# Nanobody design against nuclear transport factor 2A

The target is nuclear transport factor 2A from land plants (Embryophyta). The site spans its N-terminal helical region, nearby loops and a strand near the C-terminus.

Target sequence: MDPDAVAKAFVEHYYSTFDANRPGLVSLYQEGSMLTFEGQKIQGSQNIVAKLTGLPFQQCKHNITTVDCQPSGPAGGMLVFVSGNLQLAGEQHALKFSQMFHLISNQGNYYVFNDIFRLNYA

Starting nanobody (VHH): EVQLVESGGGLVQAGGSLRLSCAASGFTSSDYDMGWYRQAPGKQRVVVASILTYGMKFYPDSVKGRFTISRDNAKNTVYLQMNSLKPEDTAVYYCAKNSNGNKGLLHWGQGTQVTVSS

Predicted complex (target, then binder):
Amino acid sequence: MDPDAVAKAFVEHYYSTFDANRPGLVSLYQEGSMLTFEGQKIQGSQNIVAKLTGLPFQQCKHNITTVDCQPSGPAGGMLVFVSGNLQLAGEQHALKFSQMFHLISNQGNYYVFNDIFRLNYA
Amino acid sequence: EVQLVESGGGLVQAGGSLRLSCAASGFTSSDYDMGWYRQAPGKQRVVVASILTYGMKFYPDSVKGRFTISRDNAKNTVYLQMNSLKPEDTAVYYCAKNSNGNKGLLHWGQGTQVTVSS
């Protein structure tokens, strides 16, 4: 298994879903999942998706610059680190961002266990 | 042209099983993220399973452990195995193709009705 290819496929799926059909992200998280969004901690798939759908990002486009990944132990989990630009409709300048995902795997079934999102101001 | 044809729906007693099929044509299904969605009367269409290009599978909590998505590349067909069915699983089930990348556009089939009686 090529973890770089798997990580890139996940990242493409995540942001295309975010940008086009944000409620669809609910399948990527579980009740044990946690998102930290600009320092705010949110627990559970329903609460996470409610936060993301409530963001003032009516139309947005994530443009991915880098994707790094590492295996997270012998059970096939993955750490995925993303950097890129977030373009919001009506805004002249894109926002720089970083995001970390910890994917847990069980026999090809995945979910995001940890998720940390930061806008990069400096 | 992209076509998705769902089949396998029907009436089943609670606790029973059904296997839905999605025959794809006009594209190679293994090159795209595919999914199953359902729509109950008066509700929005919601995702119940996804399978990504490298075989990663995702499920919401509501069906985890009961539903299994799979793909047969030789038949260009995506399946949803539904076990331990509950009356709240009653819905029209749709197969969906993600356009991938820039657009994130989903293409839908016509749907297949699943009715779970108590």
């Amino acid at each position: 298994m090529d973890p770089d290819a798997v990580a890139k496929a996940f990242v493409e799926h995540y942001y295309s879903t975010f940008d086009a059909n944000r409620p669809g992200l609910v399948s990527l998280y579980q009740e044990g999942s946690m998102l930290t969004f600009e320092g705010q901690k949110i627990q559970g798939s329903q609460n996470i998706v409610a936060k993301l759908t409530g963001l003032p990002f009516q139309q947005c486009k994530h443009n991915i610059t880098t994707v790094d990944c590492q295996p997270s132990g012998p059970a096939g989990g993955m750490l995925v680190f993303v950097s890129g630009n977030l373009q919001l409709a009506g805004e002249q300048h894109a926002l720089k961002f970083s995001q970390m995902f910890h994917l847990i795997s069980n026999q090809g079934n995945y979910y995001v266990f940890n998720d940390i999102f930061r806008l990069n101001y400096a | 042209e992209v076509q998705l044809v769902e089949s396998g729906g029907g009436l089943v007693q609670a606790g029973g099983s059904l296997r839905l099929s999605c025959a794809a044509s006009g594209f190679t299904s293994s090159d795209y993220d595919m999914g199953w969605y359902r729509q109950a009367p008066g509700k929005q269409r919601v995702v119940v399973a996804s399978i990504l290009t490298y075989g990663m599978k995702f499920y919401p909590d509501s069906v985890k452990g009961r539903f299994t998505i799979s793909r047969d590349n030789a038949k260009n067909t995506v399946y949803l195995q539904m076990n331990s069915l509950k009356p709240e699983d009653t819905a029209v089930y749709y197969c969906a193709k993600n356009s991938n990348g820039n657009k994130g556009l989903l293409h839908w089939g016509q749907g297949t009705q699943v009715t779970v009686s108590s």

None of these binders has been made or assayed, so structures and binding effects alike are predictions. Numbering is sequential along each chain and follows no antibody scheme.

At the start, the binder's CDR2 lies against the target's first helix and pairs with the backbone of target Gly108 and Tyr110, while its framework meets target Gly24, Ser27, Gln30, Glu31 and Ser45. Every replacement is in the binder, and each step is compared with the baseline, the best design so far.

## 1. p.Phe58Met

Phe58 in CDR2 rests against target Phe10, Leu28, Tyr110 and Tyr111. With methionine there, computed binding goes down sharply, and the baseline stays. The variant cannot be placed reliably on the target. A flexible chain probably fills this largely aromatic patch less well than a flat ring.

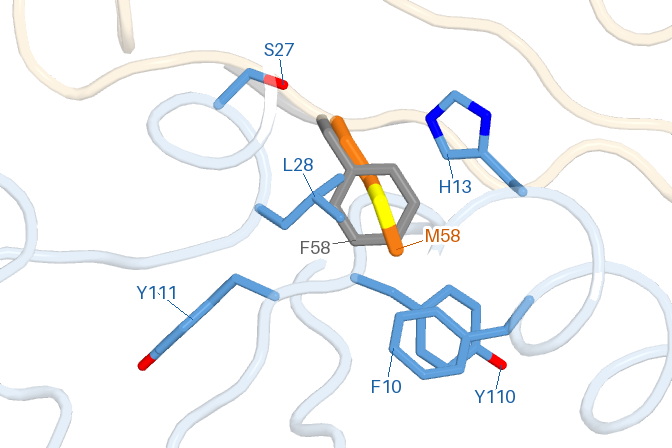
The replacement p.Phe58Met, with the old side chain in gray, the new one in orange, and target residues including Phe10, Leu28, Tyr110 and Tyr111 in blue. Throughout, dashed lines are the polar contacts of just the one model drawn; a bond that most other predictions lack is treated as absent in the text.

## 2. p.Lys57Leu/p.Asn102Gln

Lys57 in CDR2 forms backbone-to-backbone hydrogen bonds with target Gly108 and Tyr110, while Asn102 in CDR3 grazes target Lys61. The result is a large predicted loss, and both replacements are dropped.

Leu57 leans on target Asn109 and keeps the bond to Tyr110, but not to Gly108. Binder Lys64 also loses its hydrogen bond to target Gln30, while Gln102 remains peripheral. Disturbed backbone pairing may be responsible, though neither replacement is isolated.

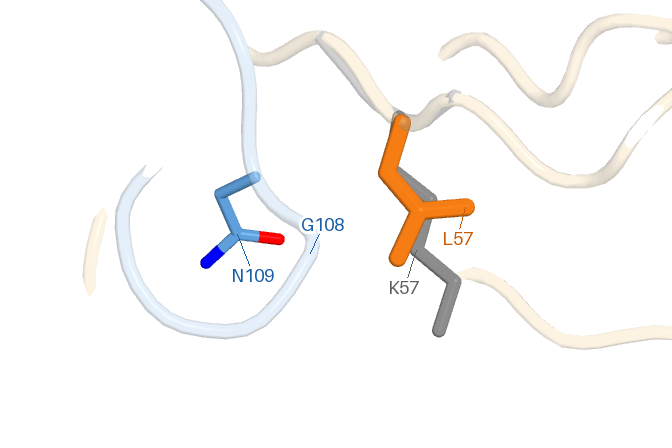
The replacement p.Lys57Leu beside target Gly108 and Asn109.

## 3. p.Gly101Ser

Gly101 in CDR3 only brushes target Ser16. Computed binding is essentially unchanged, so the baseline keeps glycine. Serine makes the same marginal contact, suggesting that a small polar side chain has little to do here.

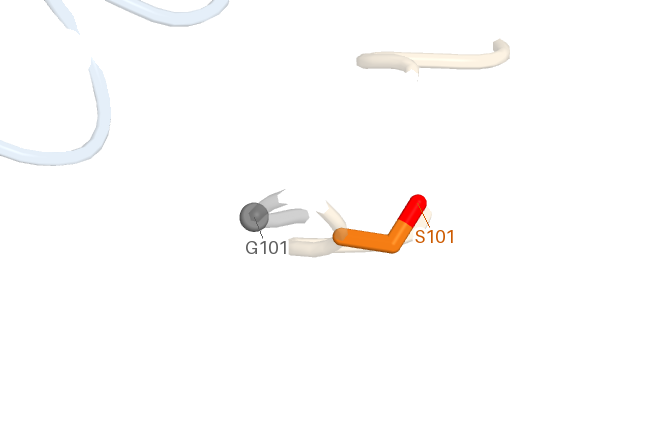
The replacement p.Gly101Ser, with no target residue near enough to draw.

## 4. p.Tyr54Trp/p.Asn98Tyr

Tyr54 in CDR2 covers target Ala5 and Ala9, and Asn98 in CDR3 just reaches target His13 and Ser16. Computed binding goes down steeply, and the pair is discarded. No dependable bound structure emerges. Tryptophan may be too bulky against the helix, but this step cannot separate the two effects.

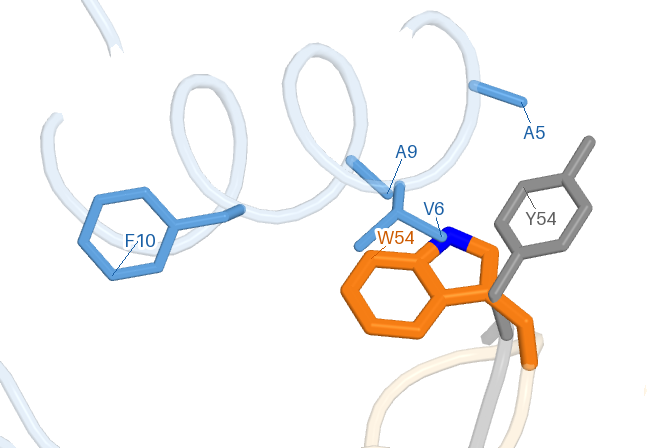
The replacement p.Tyr54Trp with target Ala5, Val6, Ala9 and Phe10.

## 5. p.Leu52Val/p.Thr53Ser/p.Met56Asn

In CDR2, Leu52 sits against target His13, Thr53 skims target Ala9, and Met56 contacts target Val6, Phe10 and Tyr110. A large predicted loss leaves the baseline in place. The binder's placement is uncertain, but all three side chains shrink and asparagine is polar, so poorer hydrophobic packing is a plausible cause.

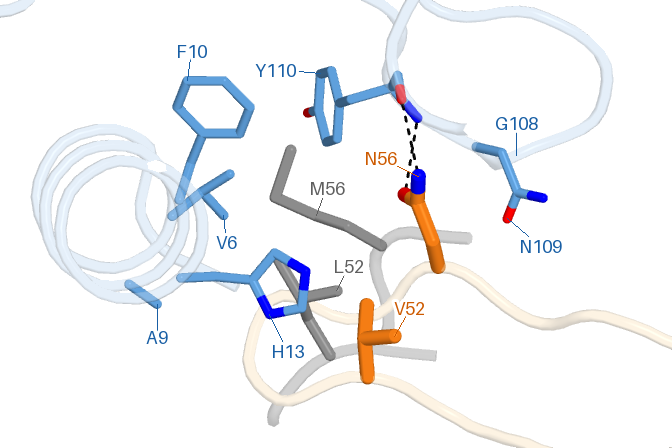
The replacements p.Leu52Val/p.Met56Asn among target residues including Val6, Phe10, His13 and Tyr110.

## 6. p.Lys57Arg/p.Leu105Lys

Lys57 pairs through its backbone with target Gly108 and Tyr110, whereas Leu105 in CDR3 has no lasting target contact. Computed binding goes up, and both replacements enter the baseline.

Arg57 preserves the pairing, lies against target Gly108, and adds hydrogen bonds to target Asn109 and the Gln107 backbone. Its broad guanidinium group, a good hydrogen-bond donor, seems suited to this polar turn. Lys105 still has no steady partner, although a contribution from it cannot be excluded.

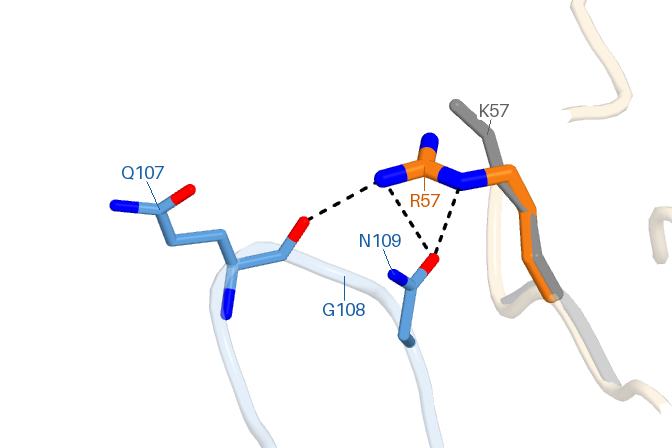
The replacement p.Lys57Arg beside target Gln107, Gly108 and Asn109.

## 7. p.Tyr54Phe/p.Arg57Lys/p.Gly104Ser

In this baseline, Tyr54 covers target Met1, Ala5, Val6 and Ala9, and Arg57 engages target Gln107 through Tyr110. Gly104 in CDR3 lightly touches target Ser16 and Ala20. The combination brings a large predicted loss and is set aside.

Phe54 keeps the same neighbours, Lys57 retains only the backbone pairing, and Ser104 hydrogen-bonds to the backbone of target Ser16. Losing arginine's extra bonds may contribute, but the three effects are entangled.

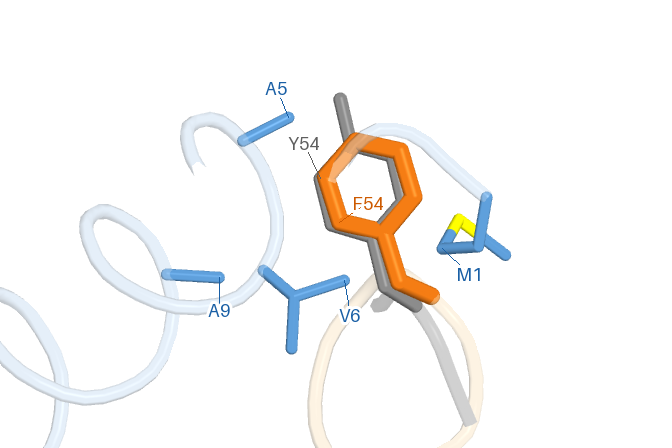
The replacement p.Tyr54Phe with target Met1, Ala5, Val6 and Ala9.

## 8. p.Phe58Met/p.Lys103Asn

Phe58 occupies the patch around target Phe10 and Tyr110, while Lys103 in CDR3 grazes target Ser16 and Ala20. Computed binding goes far down, and neither replacement is kept. The complex cannot be modelled with confidence. Removing the ring is the likely cause, since that alone suffices in step 1.

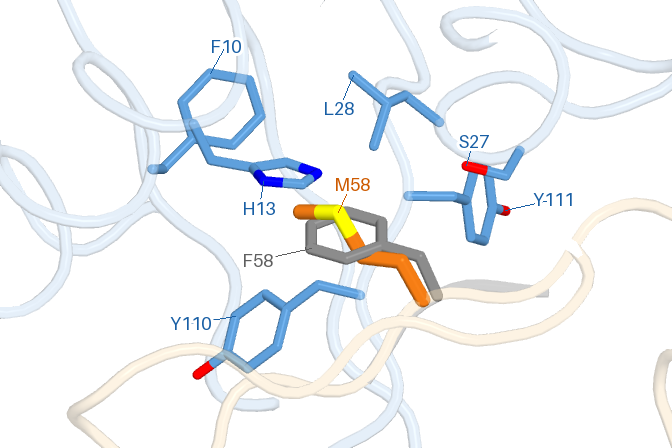
The replacement p.Phe58Met among target residues including Phe10, Leu28, Tyr110 and Tyr111.

## 9. p.Tyr54Phe

Tyr54 lies over target Met1, Ala5, Val6 and Ala9, and this replacement removes only its hydroxyl. The predicted loss is large, so tyrosine stays.

Phe54 keeps these neighbours apart from Met1. The hydroxyl appears to matter, but the contacts do not explain why: no hydrogen bond from it to the target is seen, and Phe54 does reach Met1 in step 7.

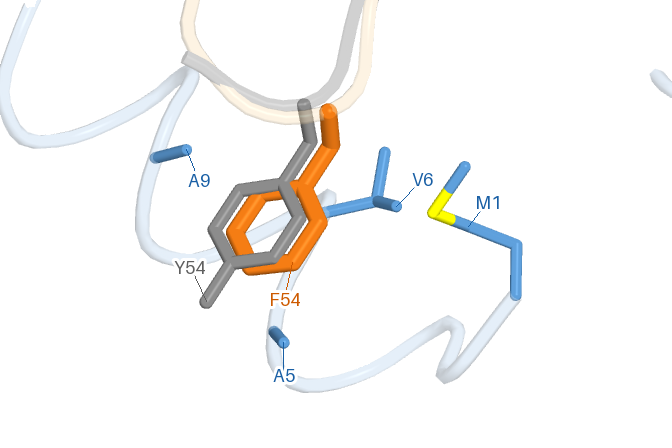
The single replacement p.Tyr54Phe beside target Met1, Ala5, Val6 and Ala9.

## 10. p.Thr53Arg

Thr53 makes only glancing contact with target Ala9. Arginine gives a predicted gain and joins the baseline.

Arg53 lies along target Ala9 and forms a salt bridge with target Glu12. Binder Met56 also gains contact with target Met78 and Leu103. The long side chain probably helps by covering the helix surface while bringing a positive charge to the glutamate.

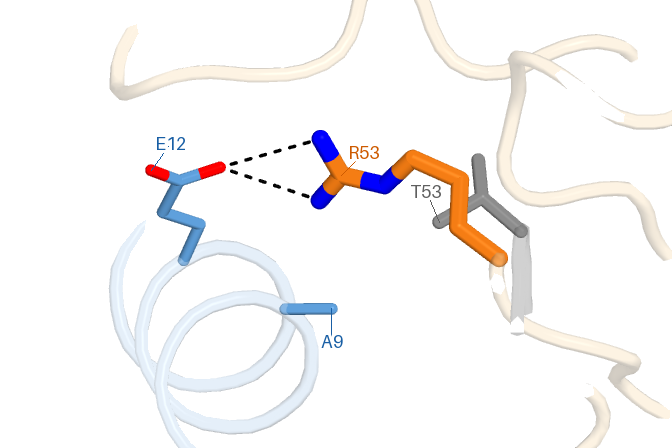
The replacement p.Thr53Arg with target Ala9 and Glu12.

## 11. p.Met56Trp

Met56 now nestles among target Val6, Phe10, Met78, Leu103 and Tyr110. Tryptophan sends computed binding sharply down and is not retained. There is no reliable bound arrangement to inspect, but the rigid indole is probably too large for this hydrophobic pocket.

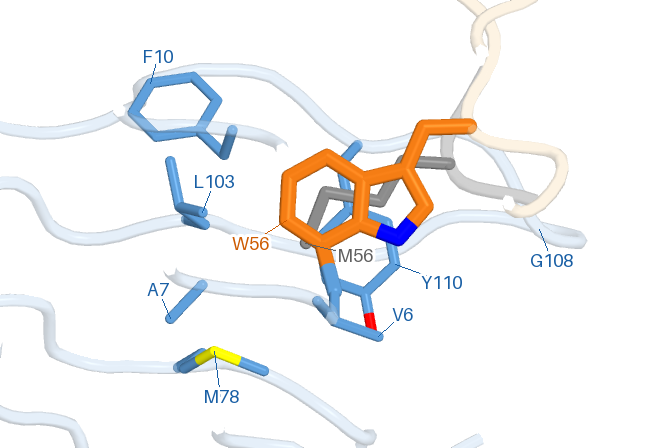
The replacement p.Met56Trp among target residues including Val6, Phe10, Met78, Leu103 and Tyr110.

## 12. p.Tyr54Asn/p.Arg57Met

Tyr54 contacts target Met1, Ala5, Val6 and Ala9, and Arg57 bonds along target Gln107 through Tyr110. A large predicted loss follows, and the baseline stands.

Asn54 reaches only Ala9. Met57 keeps the backbone pairing and Gly108 contact but lacks the bonds to Gln107 and Asn109. Nearby, binder Leu52 trades target Phe10 for Ala9, binder Arg53 leaves Ala9, and binder Met56 leaves Phe10. Together, the replacements seem to unsettle much of CDR2.

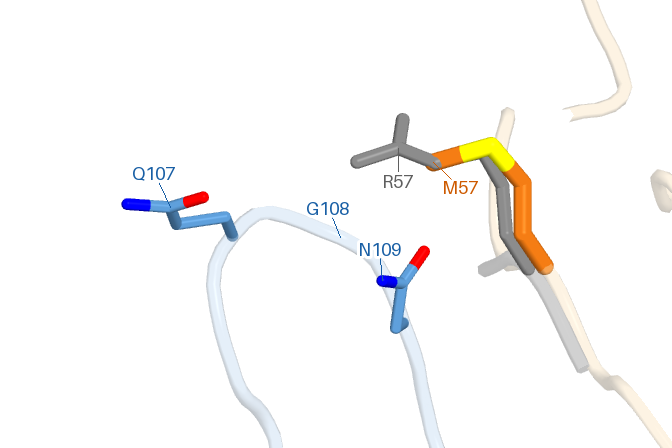
The replacement p.Arg57Met beside target Gln107, Gly108 and Asn109.

## 13. p.Leu52Pro/p.Gly104Ser

Leu52 rests on target Phe10 and His13, while Gly104 skims target Ser16 and Ala20. Computed binding goes down heavily, and both replacements are dropped.

Pro52 keeps only His13, and binder Met56 loses target Met78 and Leu103. Ser104 settles against Ser16, and the backbone of binder Asn102 bonds to target Lys61. Proline may distort CDR2 at a cost that these CDR3 contacts cannot repay, though its effect is not isolated.

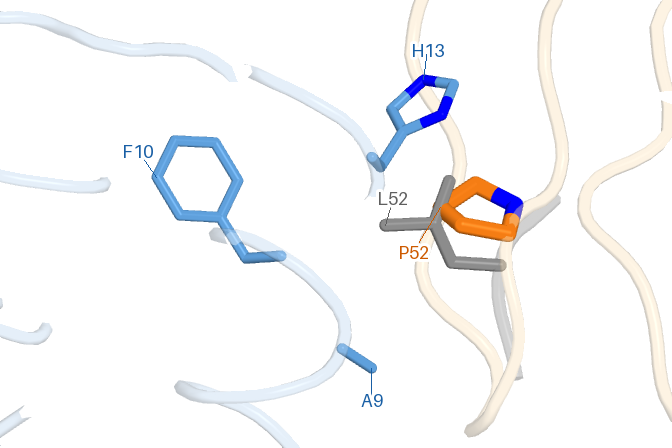
The replacement p.Leu52Pro with target Ala9, Phe10 and His13.

## 14. p.Tyr54Met/p.Met56Leu/p.Asn98Ser

Tyr54 covers the start of the target's first helix, Met56 fills the adjacent pocket, and Asn98 brushes target His13 and Ser16. The outcome is a predicted loss, so the baseline is unchanged.

Met54 misses target Met1, Leu56 touches only target Val6 and Tyr110, and Ser98 has no steady partner. Binder Leu52 and Arg53 lose their packing against target Phe10 and Ala9, respectively. Shorter, branched leucine may reach less deeply than methionine, though any of the three replacements could contribute.

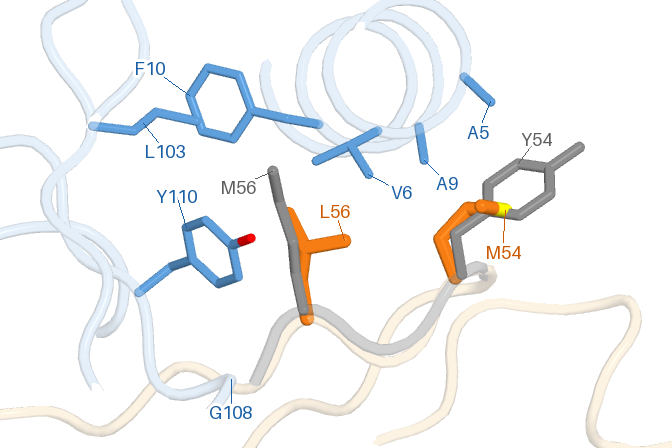
The replacements p.Tyr54Met/p.Met56Leu among target residues including Ala5, Val6, Ala9 and Tyr110.

## 15. p.Asn100Ser

Asn100 in CDR3 has no persistent contact with the target. Computed binding holds about level, and asparagine stays. Serine finds no partner either, which probably explains the indifference.

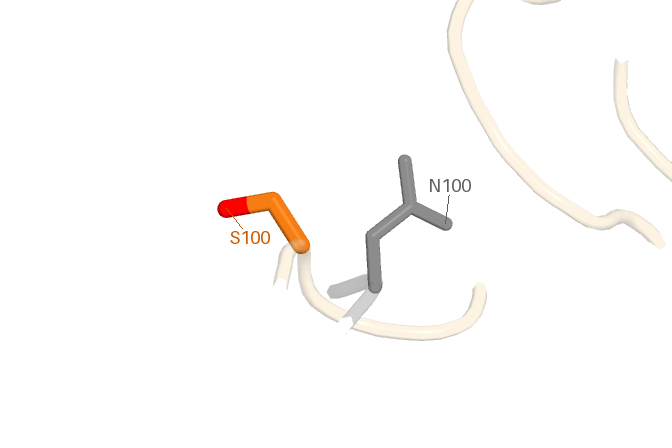
The replacement p.Asn100Ser, with no target residue within drawing range.

## 16. p.Met56Thr

Met56 is surrounded by target Val6, Phe10, Met78, Leu103 and Tyr110. With threonine the predicted loss is large, and the baseline keeps methionine. No trustworthy placement is found. Threonine is presumably too short and polar for the pocket.

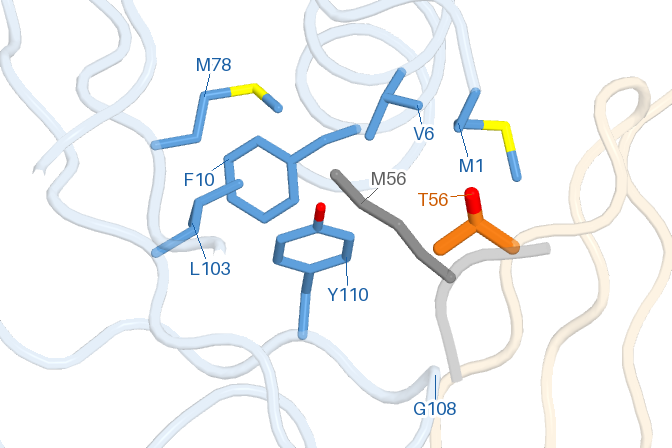
The replacement p.Met56Thr among target residues including Val6, Phe10, Met78, Leu103 and Tyr110.

## 17. p.Asn98Tyr/p.Gly101Ser/p.Lys103Gly

These CDR3 residues make only faint contact: Asn98 with target His13 and Ser16, Gly101 with target Glu12 and Ser16, and Lys103 with target Ala20. Computed binding goes up, and all three replacements are kept.

Tyr98 rests against His13, Ser101 has no steady contact, and Gly103 grazes Ser16 and Ala20. Ring packing on the histidine is a plausible reason, but the gain belongs to the set. Since Tyr98 is accommodated here, Trp54 looks the likelier cause of the loss in step 4.

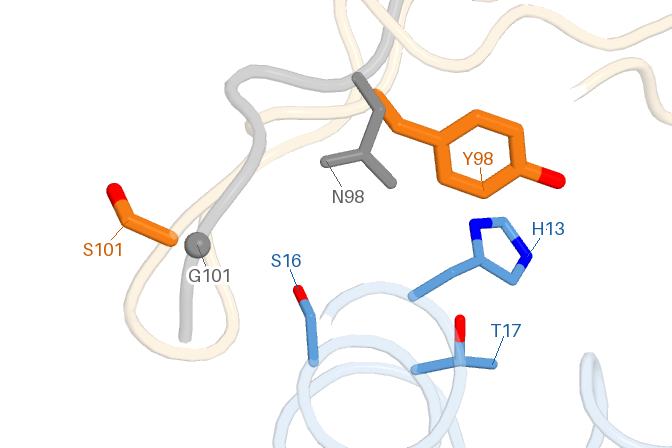
The replacements p.Asn98Tyr/p.Gly101Ser with target His13, Ser16 and Thr17.

## The final design

The best design overall carries p.Thr53Arg/p.Lys57Arg/p.Asn98Tyr/p.Gly101Ser/p.Lys103Gly/p.Leu105Lys. It shows a large predicted gain over the start, and its interface is modelled with confidence.

Final sequence: EVQLVESGGGLVQAGGSLRLSCAASGFTSSDYDMGWYRQAPGKQRVVVASILRYGMRFYPDSVKGRFTISRDNAKNTVYLQMNSLKPEDTAVYYCAKYSNSNGGKLHWGQGTQVTVSS

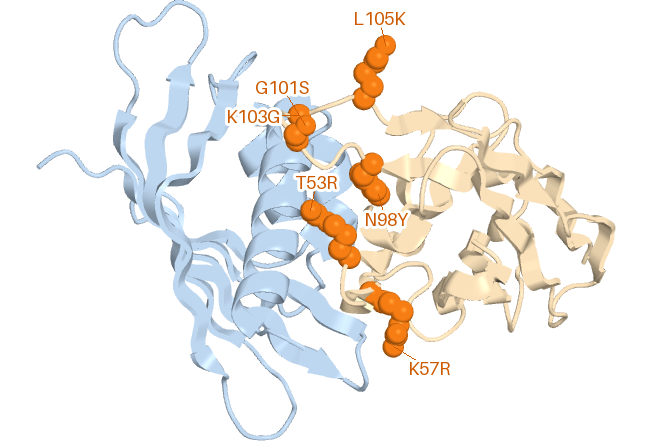
The whole final complex, with the target pale blue, the binder pale orange and the side chains that differ from the start as orange spheres.

## What this target wants from a binder

The predictions favor an interface carried by CDR2. They prefer Phe58 on the patch formed by target Phe10, Leu28, Tyr110 and Tyr111, and long, unbranched Met56 reaching toward target Met78 and Leu103. Along the target's first helix they favor Tyr54, hydroxyl included, and probably Leu52, which is only varied in combination.

Around this hydrophobic core, the favored designs use Arg53 for a salt bridge to target Glu12 and Arg57 for hydrogen bonds to target Gln107 and Asn109, with the backbone pairing intact. CDR3 looks more tolerant, and an aromatic ring at binder position 98 may help by covering target His13. Binder Asp33, Val47, Tyr59, Pro60, Asp61 and Lys64 also contact the target, but their preferences are unexplored.

The predictions argue against removing the ring at binder position 58, replacing tyrosine at 54, or putting bulky or short polar side chains at 56. On less direct evidence, they also disfavor nonpolar side chains at 57 and valine or proline at 52.